# Mutating a nanobody against an AprI/Inh family metalloprotease inhibitor

The target is an AprI/Inh family metalloprotease inhibitor from an uncultured Sphingomonas species.

Target sequence: MADQSSDLQASLRMAEPSEIAGPRLVIGVNVRCGIRLTLDRIESANGWRVTDSEGCLTTLLPGAIAWRPAPDGIDLAGADGLTVVHFDAEGKGQAPSGAALTLARAE

Starting nanobody, numbered sequentially: QVQLQESGGGLVQAGGSLRLSCAASGSISSFNFLGWYRQAPGKQRELVAVIYGGRAYYADSVKGRFTISRDNAKNTVYLQMDSLRPEDTAVYYCNASEFYGSDDSYWGQGTQVTVSS

This is the structural model for those sequences.
């Protein structure tokens, strides 16, 4: 029986949270919301805390309190651990309302 | 704790289809990783398909031929395998995890799929 542990990691190629963390902007039609993708783990949300110093994220993406890497981008997640929005590699996402959003670096 | 049991494996000719089922002993609605792996003789176990964040991701070797789905009411994950090839021959394992990067993952016992030429 061969040990197979070394190749399971090749299945999903996700960046480490430390490579992604940092300031971001969530951009919608009428809003630019500054947030920070932190490295503070929230176990119940199965992800890392998103801080919203401007208080705009609660309106734009109700329930989004955490983030995590995805194979093709970044997810924001709710307190129940379920994905609220998926941003692709180009930063494009869609709110549950259907509104188009862009996740960009805050620099 | 959740126990996983695979079913639906068997012998099929190339070009044929099989549907694998993975029944869970409890709720899987909160699981972030629900997927299928396979291991062929002499090879390392490899991911076949996973549902992550509500989206399906597939190994390049099965894209367009396999479809993963879930039925939370039945606590079951499915793998529909179409256009089967001899190189798909393997033991297929169901895997589930509640947390990204968690050591708390669950594995089934496996079901054999054999595709004859």
């Amino acid at each position: 029986m061969a040990d197979q542990s070394s190749d399971l990691q090749a299945s999903l190629r996700m960046a480490e949270p430390s490579e992604i963390a940092g300031p971001r902007l969530v951009i919608g039609v009428n809003v630019r919301c500054g947030i920070r993708l932190t490295l503070d783990r929230i176990e119940s949300a199965n992800g890392w805390r998103v801080t919203d110093s401007e208080g705009c994220l609660t309106t734009l993406l109700p329930g989004a309190i955490a983030w995590r890497p995805a194979p093709d981008g970044i997810d924001l997640a709710g307190a129940d651990g379920l994905t609220v929005v998926h941003f692709d590699a180009e930063g494009k996402g869609q709110a549950p309302s259907g509104a188009a959003l862009t996740l960009a670096r805050a620099e | 704790q959740v126990q996983l049991q695979e079913s639906g494996g068997g012998l099929v000719q190339a070009g044929g289809s099989l549907r694998l089922s993975c029944a869970a002993s409890g709720s899987i609605s909160s699981f972030n990783f629900l997927g299928w792996y396979r291991q062929a003789p002499g090879k390392q176990r490899e991911l076949v398909a996973v549902i992550y964040g509500g989206r399906a991701y597939y190994a390049d070797s099965v894209k367009g031929r396999f479809t993963i789905s879930r039925d939370n009411a039945k606590n079951t994950v499915y793998l529909q395998m179409d256009s089967l090839r001899p190189e798909d021959t393997a033991v297929y394992y169901c895997n589930a995890s509640e947390f990204y990067g968690s050591d708390d993952s669950y594995w089934g016992q496996g079901t054999q799929v054999t595709v004859s030429s």

All structures and effects described here are computed predictions, and none has been confirmed by experiment.

## Trial 1: Y100Q

The starting nanobody is our first template. Its Tyr100, in CDR3, rests against the target's Met14, Trp48 and Pro69, with a backbone hydrogen bond to Asn46.

With glutamine here, the nanobody is predicted to bind more weakly, and the mutation is dropped. No reliable pose emerges, but a flexible amide probably covers these nonpolar residues less well than a ring.

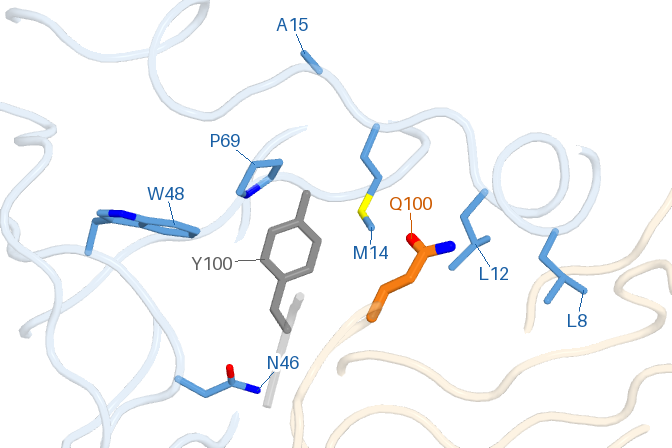
Y100Q overlaid on the template's pose, with the old side chain gray, the new one orange and target residues, including Met14, Trp48 and Pro69, blue. Dashes in these pictures mark polar contacts in a single prediction; the text counts only contacts that most of the models share.

## Trial 2: F99I

Next door, Phe99 lies against the target's Asn46. Swapping it for isoleucine gives tighter predicted binding, so F99I joins the template.

The nanobody shifts. Ile99 touches the target's Leu8 and makes a backbone hydrogen bond to Asn46, while Glu98 loses its own. The binder's Phe33 also reaches Leu8. The smaller, branched side chain may help by letting the loop settle differently.

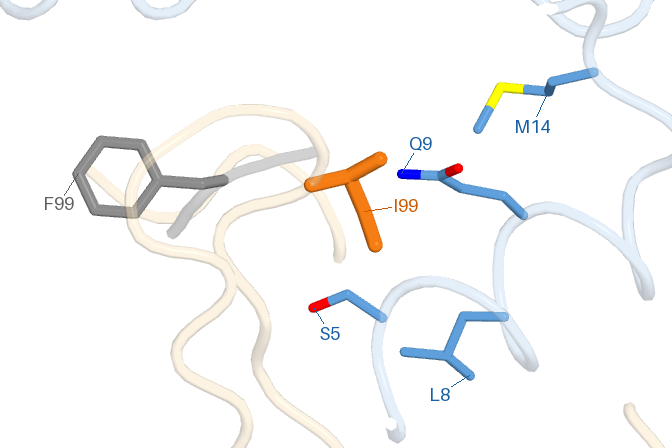
F99I near target residues Leu8, Gln9 and Met14, with the old binder overlaid on the new pose.

## Trial 3: Y100H

Tyr100 now contacts the target's Gln9, Met14, Pro17, Trp48 and Pro69, and hydrogen-bonds to the backbone of Ala15. Histidine is predicted to bind much more weakly and is not kept.

The variant has no dependable pose. A smaller, more polar ring plausibly cannot both fill this patch and reach Ala15.

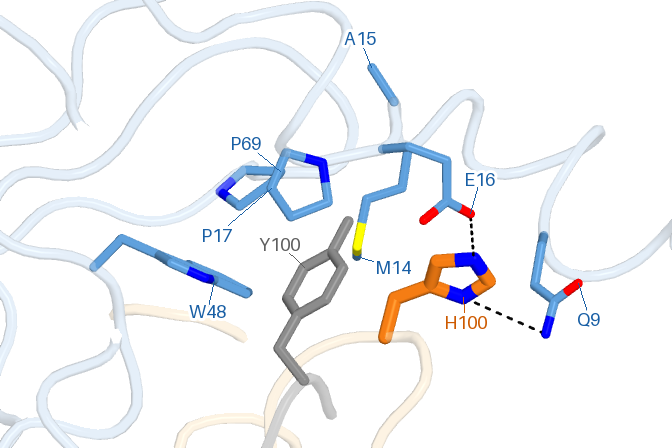
Y100H among target residues Met14, Ala15, Pro17, Trp48 and Pro69.

## Trial 4: F33W

In CDR1, Phe33 sits against the target's Leu8 and Leu12. Tryptophan weakens predicted binding, so phenylalanine stays.

Trp33 meets Met14 instead, and the pose moves, costing Ile99 its contacts with the target's Leu8 and Asn46. The bulkier ring seems to undo the arrangement that came with F99I.

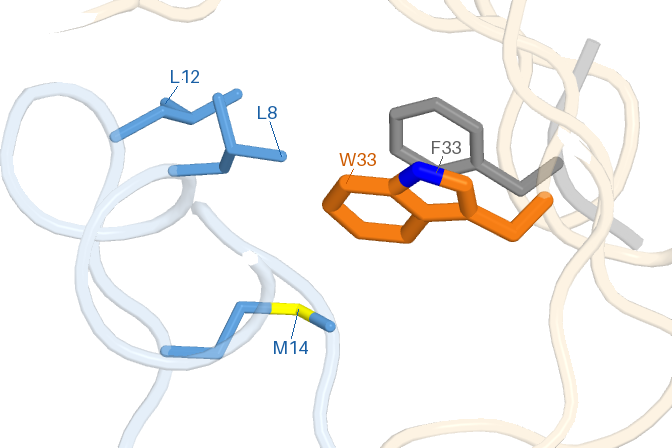
F33W beside target residues Leu8, Leu12 and Met14.

## Trial 5: R55L

Arg55, in CDR2, forms a salt bridge with the target's Asp75 and both touches and hydrogen-bonds to His86. The leucine variant is expected to bind far more weakly and is set aside.

Its placement is uncertain, but leucine has no charge to offer Asp75, which likely matters.

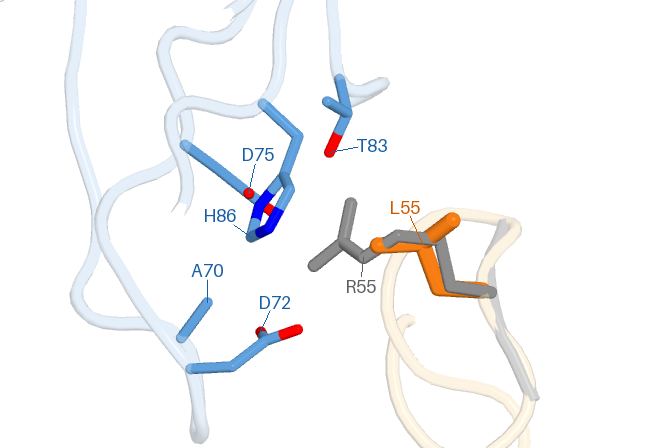
R55L overlaid on the template's pose near target residues Asp75 and His86.

## Trial 6: Y57N

Tyr57, also in CDR2, leans on the target's Pro71 and Asp72 and hydrogen-bonds to the latter. Predicted binding becomes much weaker with asparagine, and the template is unchanged.

No convincing pose is found. Asparagine can form hydrogen bonds, but presumably lacks the broad face that suits a proline neighbor.

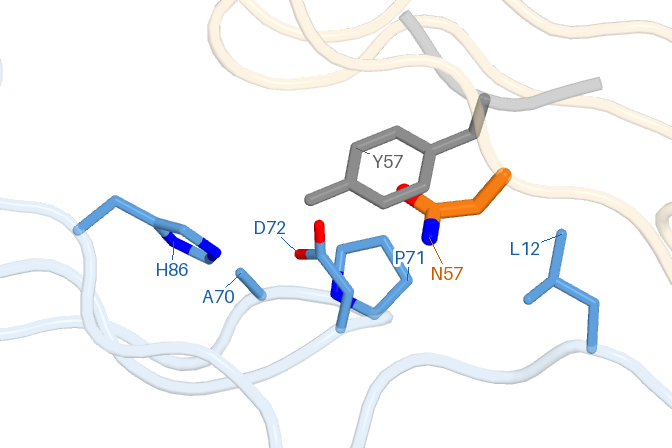
Y57N beside target residues Pro71 and Asp72.

## Trial 7: Y52G

The binder's Tyr52 covers the target's Met14, Ala70 and Pro71 and hydrogen-bonds to the backbone of Pro69. Cut back to glycine, it gives far weaker predicted binding, so tyrosine remains.

The modelled complex is unreliable. Removing the ring probably leaves a gap in the interface, and glycine may also loosen CDR2.

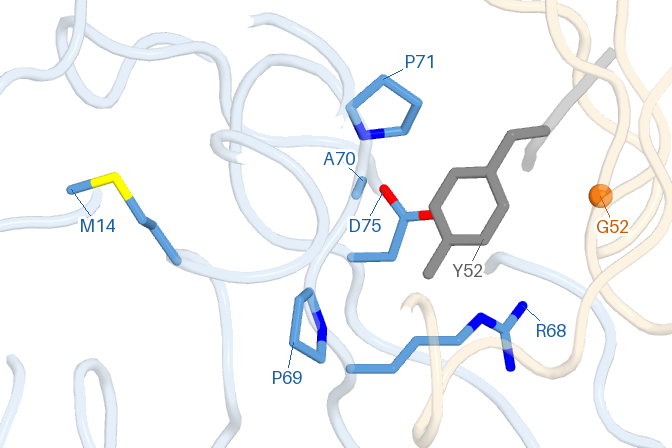
Y52G with target residues Met14, Pro69, Ala70 and Pro71.

## Trial 8: G53W

Gly53, in CDR2, only grazes the target's Asp75 and Thr83. With tryptophan in its place, the nanobody is predicted to bind much more tightly, and this becomes the template.

Trp53 spreads across the target's Asn46, Arg68, Gly81 and Leu82. The pose adjusts, with the binder's Phe33 trading Leu8 and Leu12 for Met14. The likely gain is that a large, flat ring buries surface that glycine could not reach.

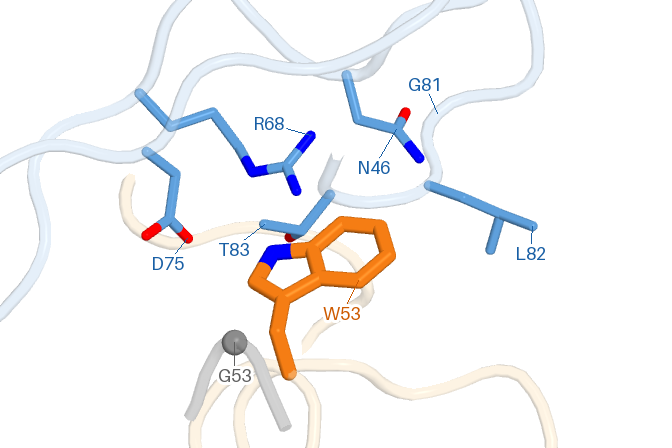
G53W among target residues Asn46, Arg68, Gly81 and Leu82.

## Trial 9: R55H

In this template, Arg55 still pairs with the target's Asp75 and touches His86. Histidine makes predicted binding much weaker and is discarded.

His55 holds no lasting contact, and the binder's Tyr57 lets go of Asp72. New contacts with the target's Ser11 and Leu12 apparently cannot compensate. Histidine is shorter than arginine and mostly neutral, so it is a poor substitute in a salt bridge.

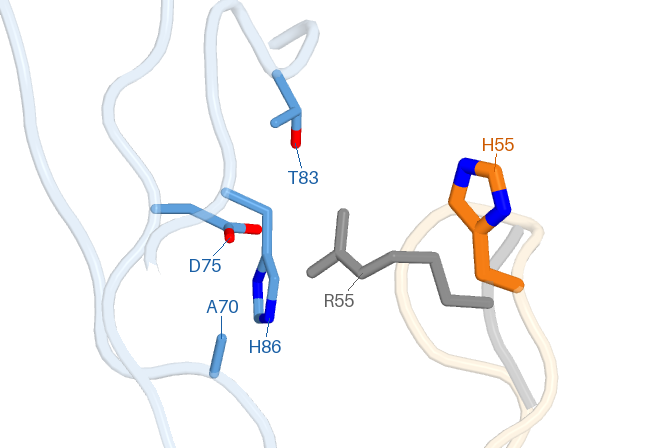
R55H near target residues Asp75 and His86.

## Trial 10: R55I

Isoleucine now replaces the same arginine, the partner of the target's Asp75 and His86. This variant, too, is predicted to bind far more weakly, and Arg55 stays.

Ile55 makes no stable contact, Tyr57 again loses the target's Asp72, and Trp53 loses Gly81. The salt bridge may help hold the rest of CDR2 in place.

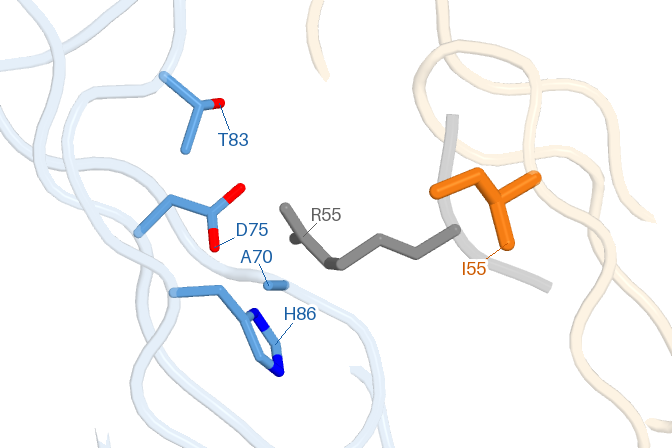
R55I near target residues Asp75 and His86.

## Trial 11: Y100H

This mutation returns on the template containing Trp53, where Tyr100 touches only the target's Met14. Predicted binding is again much weaker, so it is not carried forward.

Yet His100 looks well connected, hydrogen-bonding to the target's Glu16 and the backbone of Met14 and Ala15, and touching Pro69. Elsewhere, though, Arg55 loses its salt bridge, and Tyr52 and Trp53 lose some packing. Local gains may come at the expense of CDR2's fit.

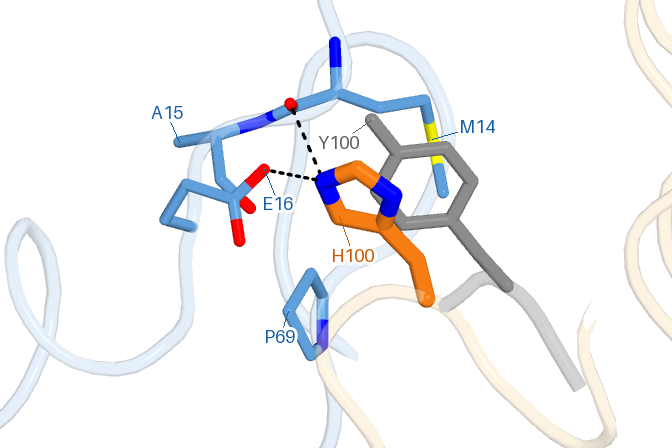
Y100H with target residues Met14, Ala15, Glu16 and Pro69.

## Trial 12: Y57N

Asparagine is also retried at Tyr57, which here touches the target's Leu12, Pro71 and Asp72 and hydrogen-bonds to Asp72. The variant is expected to bind much more weakly and is dropped.

Asn57 keeps the hydrogen bond and loses only the Leu12 contact. That hardly explains so large an effect, though it suggests that the ring's surface matters beyond the hydrogen bond.

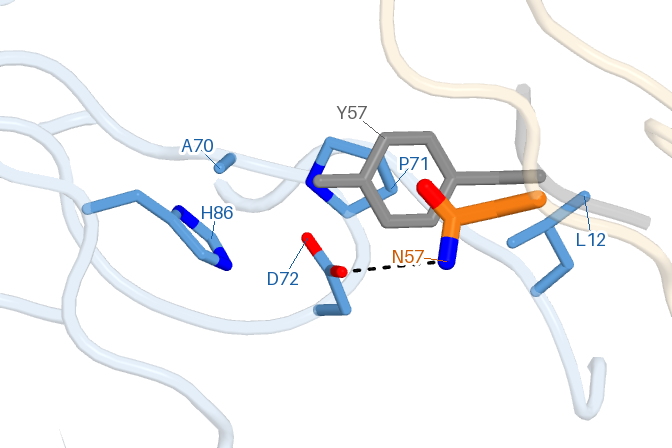
Y57N beside target residues Leu12, Pro71 and Asp72.

## Trial 13: Y57W

Tryptophan puts a larger ring where Tyr57 meets the target's Leu12, Pro71 and Asp72. The prediction is far weaker binding, leaving the template as it was.

Without a trustworthy pose the cause is unclear. Taken with asparagine, the result suggests that the site prefers tyrosine's particular size and hydroxyl placement.

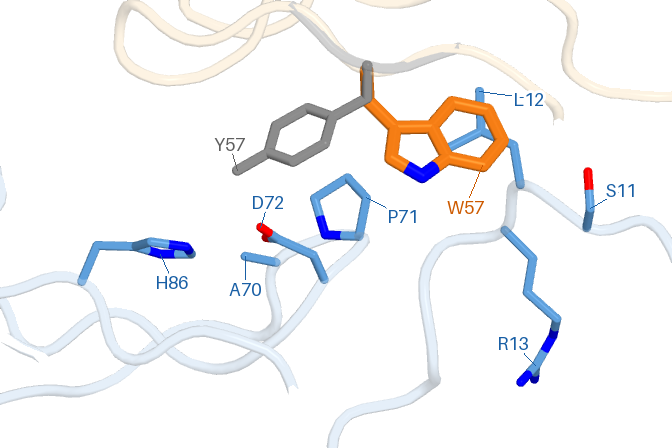
Y57W overlaid on the template's pose near target residues Leu12, Pro71 and Asp72.

## Trial 14: G101Y

Gly101, in CDR3, has no consistent contact with the target. A tyrosine here is predicted to bind much more tightly, and G101Y enters the template.

Tyr101 nestles against the target's Met14, Pro17, Trp48 and Pro69 and hydrogen-bonds to the backbone of Ala15. The binder's Ser102 gains hydrogen bonds to Arg41 and Glu43. Tyr100 occupied this same patch before G53W, so the new tyrosine appears to refill a vacated site that suits both its ring and its hydroxyl.

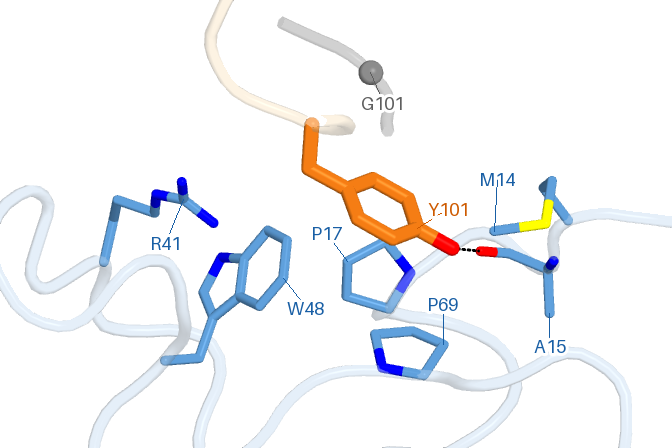
G101Y among target residues Met14, Ala15, Pro17, Trp48 and Pro69.

## Trial 15: W53R

The binder's Trp53 lies on the target's Asn46, Arg68 and Gly81. Changing it to arginine yields much weaker predicted binding, so tryptophan is retained.

Arg53 contacts His86 instead, and the nanobody shifts, pulling Tyr52 away from Met14 and the Pro69 backbone. Losing the flat ring probably hurts, as may placing a positive charge near the target's Arg68.

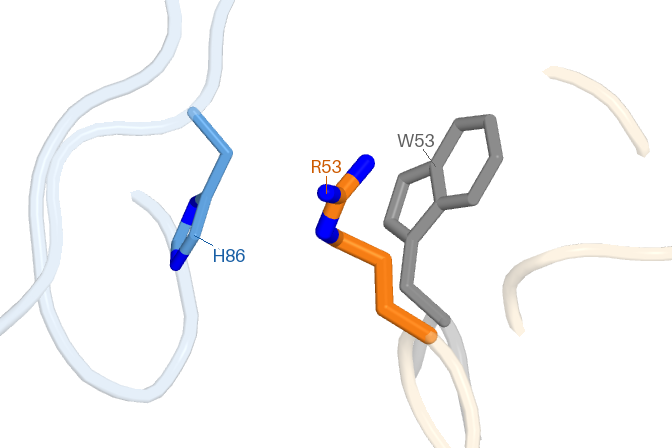
W53R near target residue His86, with the old binder overlaid on the new pose.

## Trial 16: R55S

Serine takes the place of Arg55, which still engages the target's Asp75 and His86. The nanobody is predicted to bind far more weakly, and the mutation is left out.

Ser55 finds no lasting partner, while Tyr57 and Ser102 lose their hydrogen bonds to the target's Asp72 and Glu43. Like leucine, histidine and isoleucine, serine lacks arginine's reach and dependable charge, the likeliest common explanation.

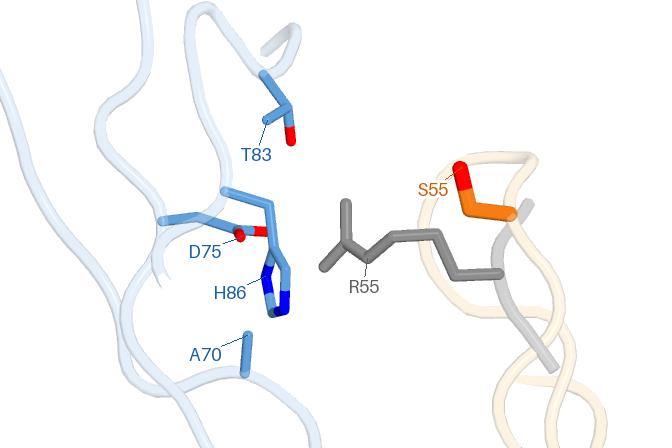
R55S near target residues Asp75 and His86.

## The resulting design: G53W/F99I/G101Y

The best design carries G53W/F99I/G101Y. It has a confidently modelled interface and is predicted to bind much more tightly than the starting nanobody.

Final sequence: QVQLQESGGGLVQAGGSLRLSCAASGSISSFNFLGWYRQAPGKQRELVAVIYWGRAYYADSVKGRFTISRDNAKNTVYLQMDSLRPEDTAVYYCNASEIYYSDDSYWGQGTQVTVSS

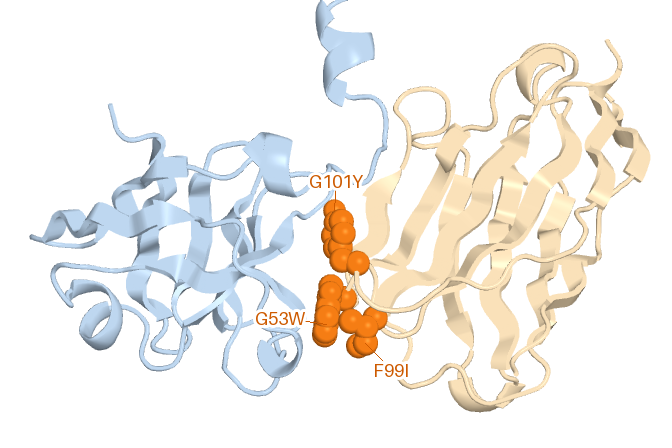
The whole complex, with the target pale blue, the binder pale orange and the mutated side chains as orange spheres.

## What this target wants from a binder

The predictions favor aromatic coverage of the target's nonpolar surface. Binder position 101 suits a tyrosine that fills the patch formed by Met14, Pro17, Trp48 and Pro69 and reaches the Ala15 backbone. Tyr52 and Tyr57 follow the target's stretch from Pro69 to Asp72, each combining packing with a hydrogen bond, while Trp53 covers Asn46, Arg68 and Gly81.

They also favor a long, positively charged side chain at binder position 55, where arginine pairs with the target's Asp75. In support, Phe33 and Tyr100 rest on Met14, Leu47 and Val50 on Leu12, and Ile99, preferred over phenylalanine, on Asn46. Ser102 adds hydrogen bonds to Arg41 and Glu43.

The modelled outcomes argue against giving up Arg55, shrinking the tyrosines at 52, 57 or 100, or putting arginine at 53. Large rings help at the former glycines 53 and 101, where there is surface left to cover, but tryptophan is disfavored at 33 and 57, where a ring already sits against the target.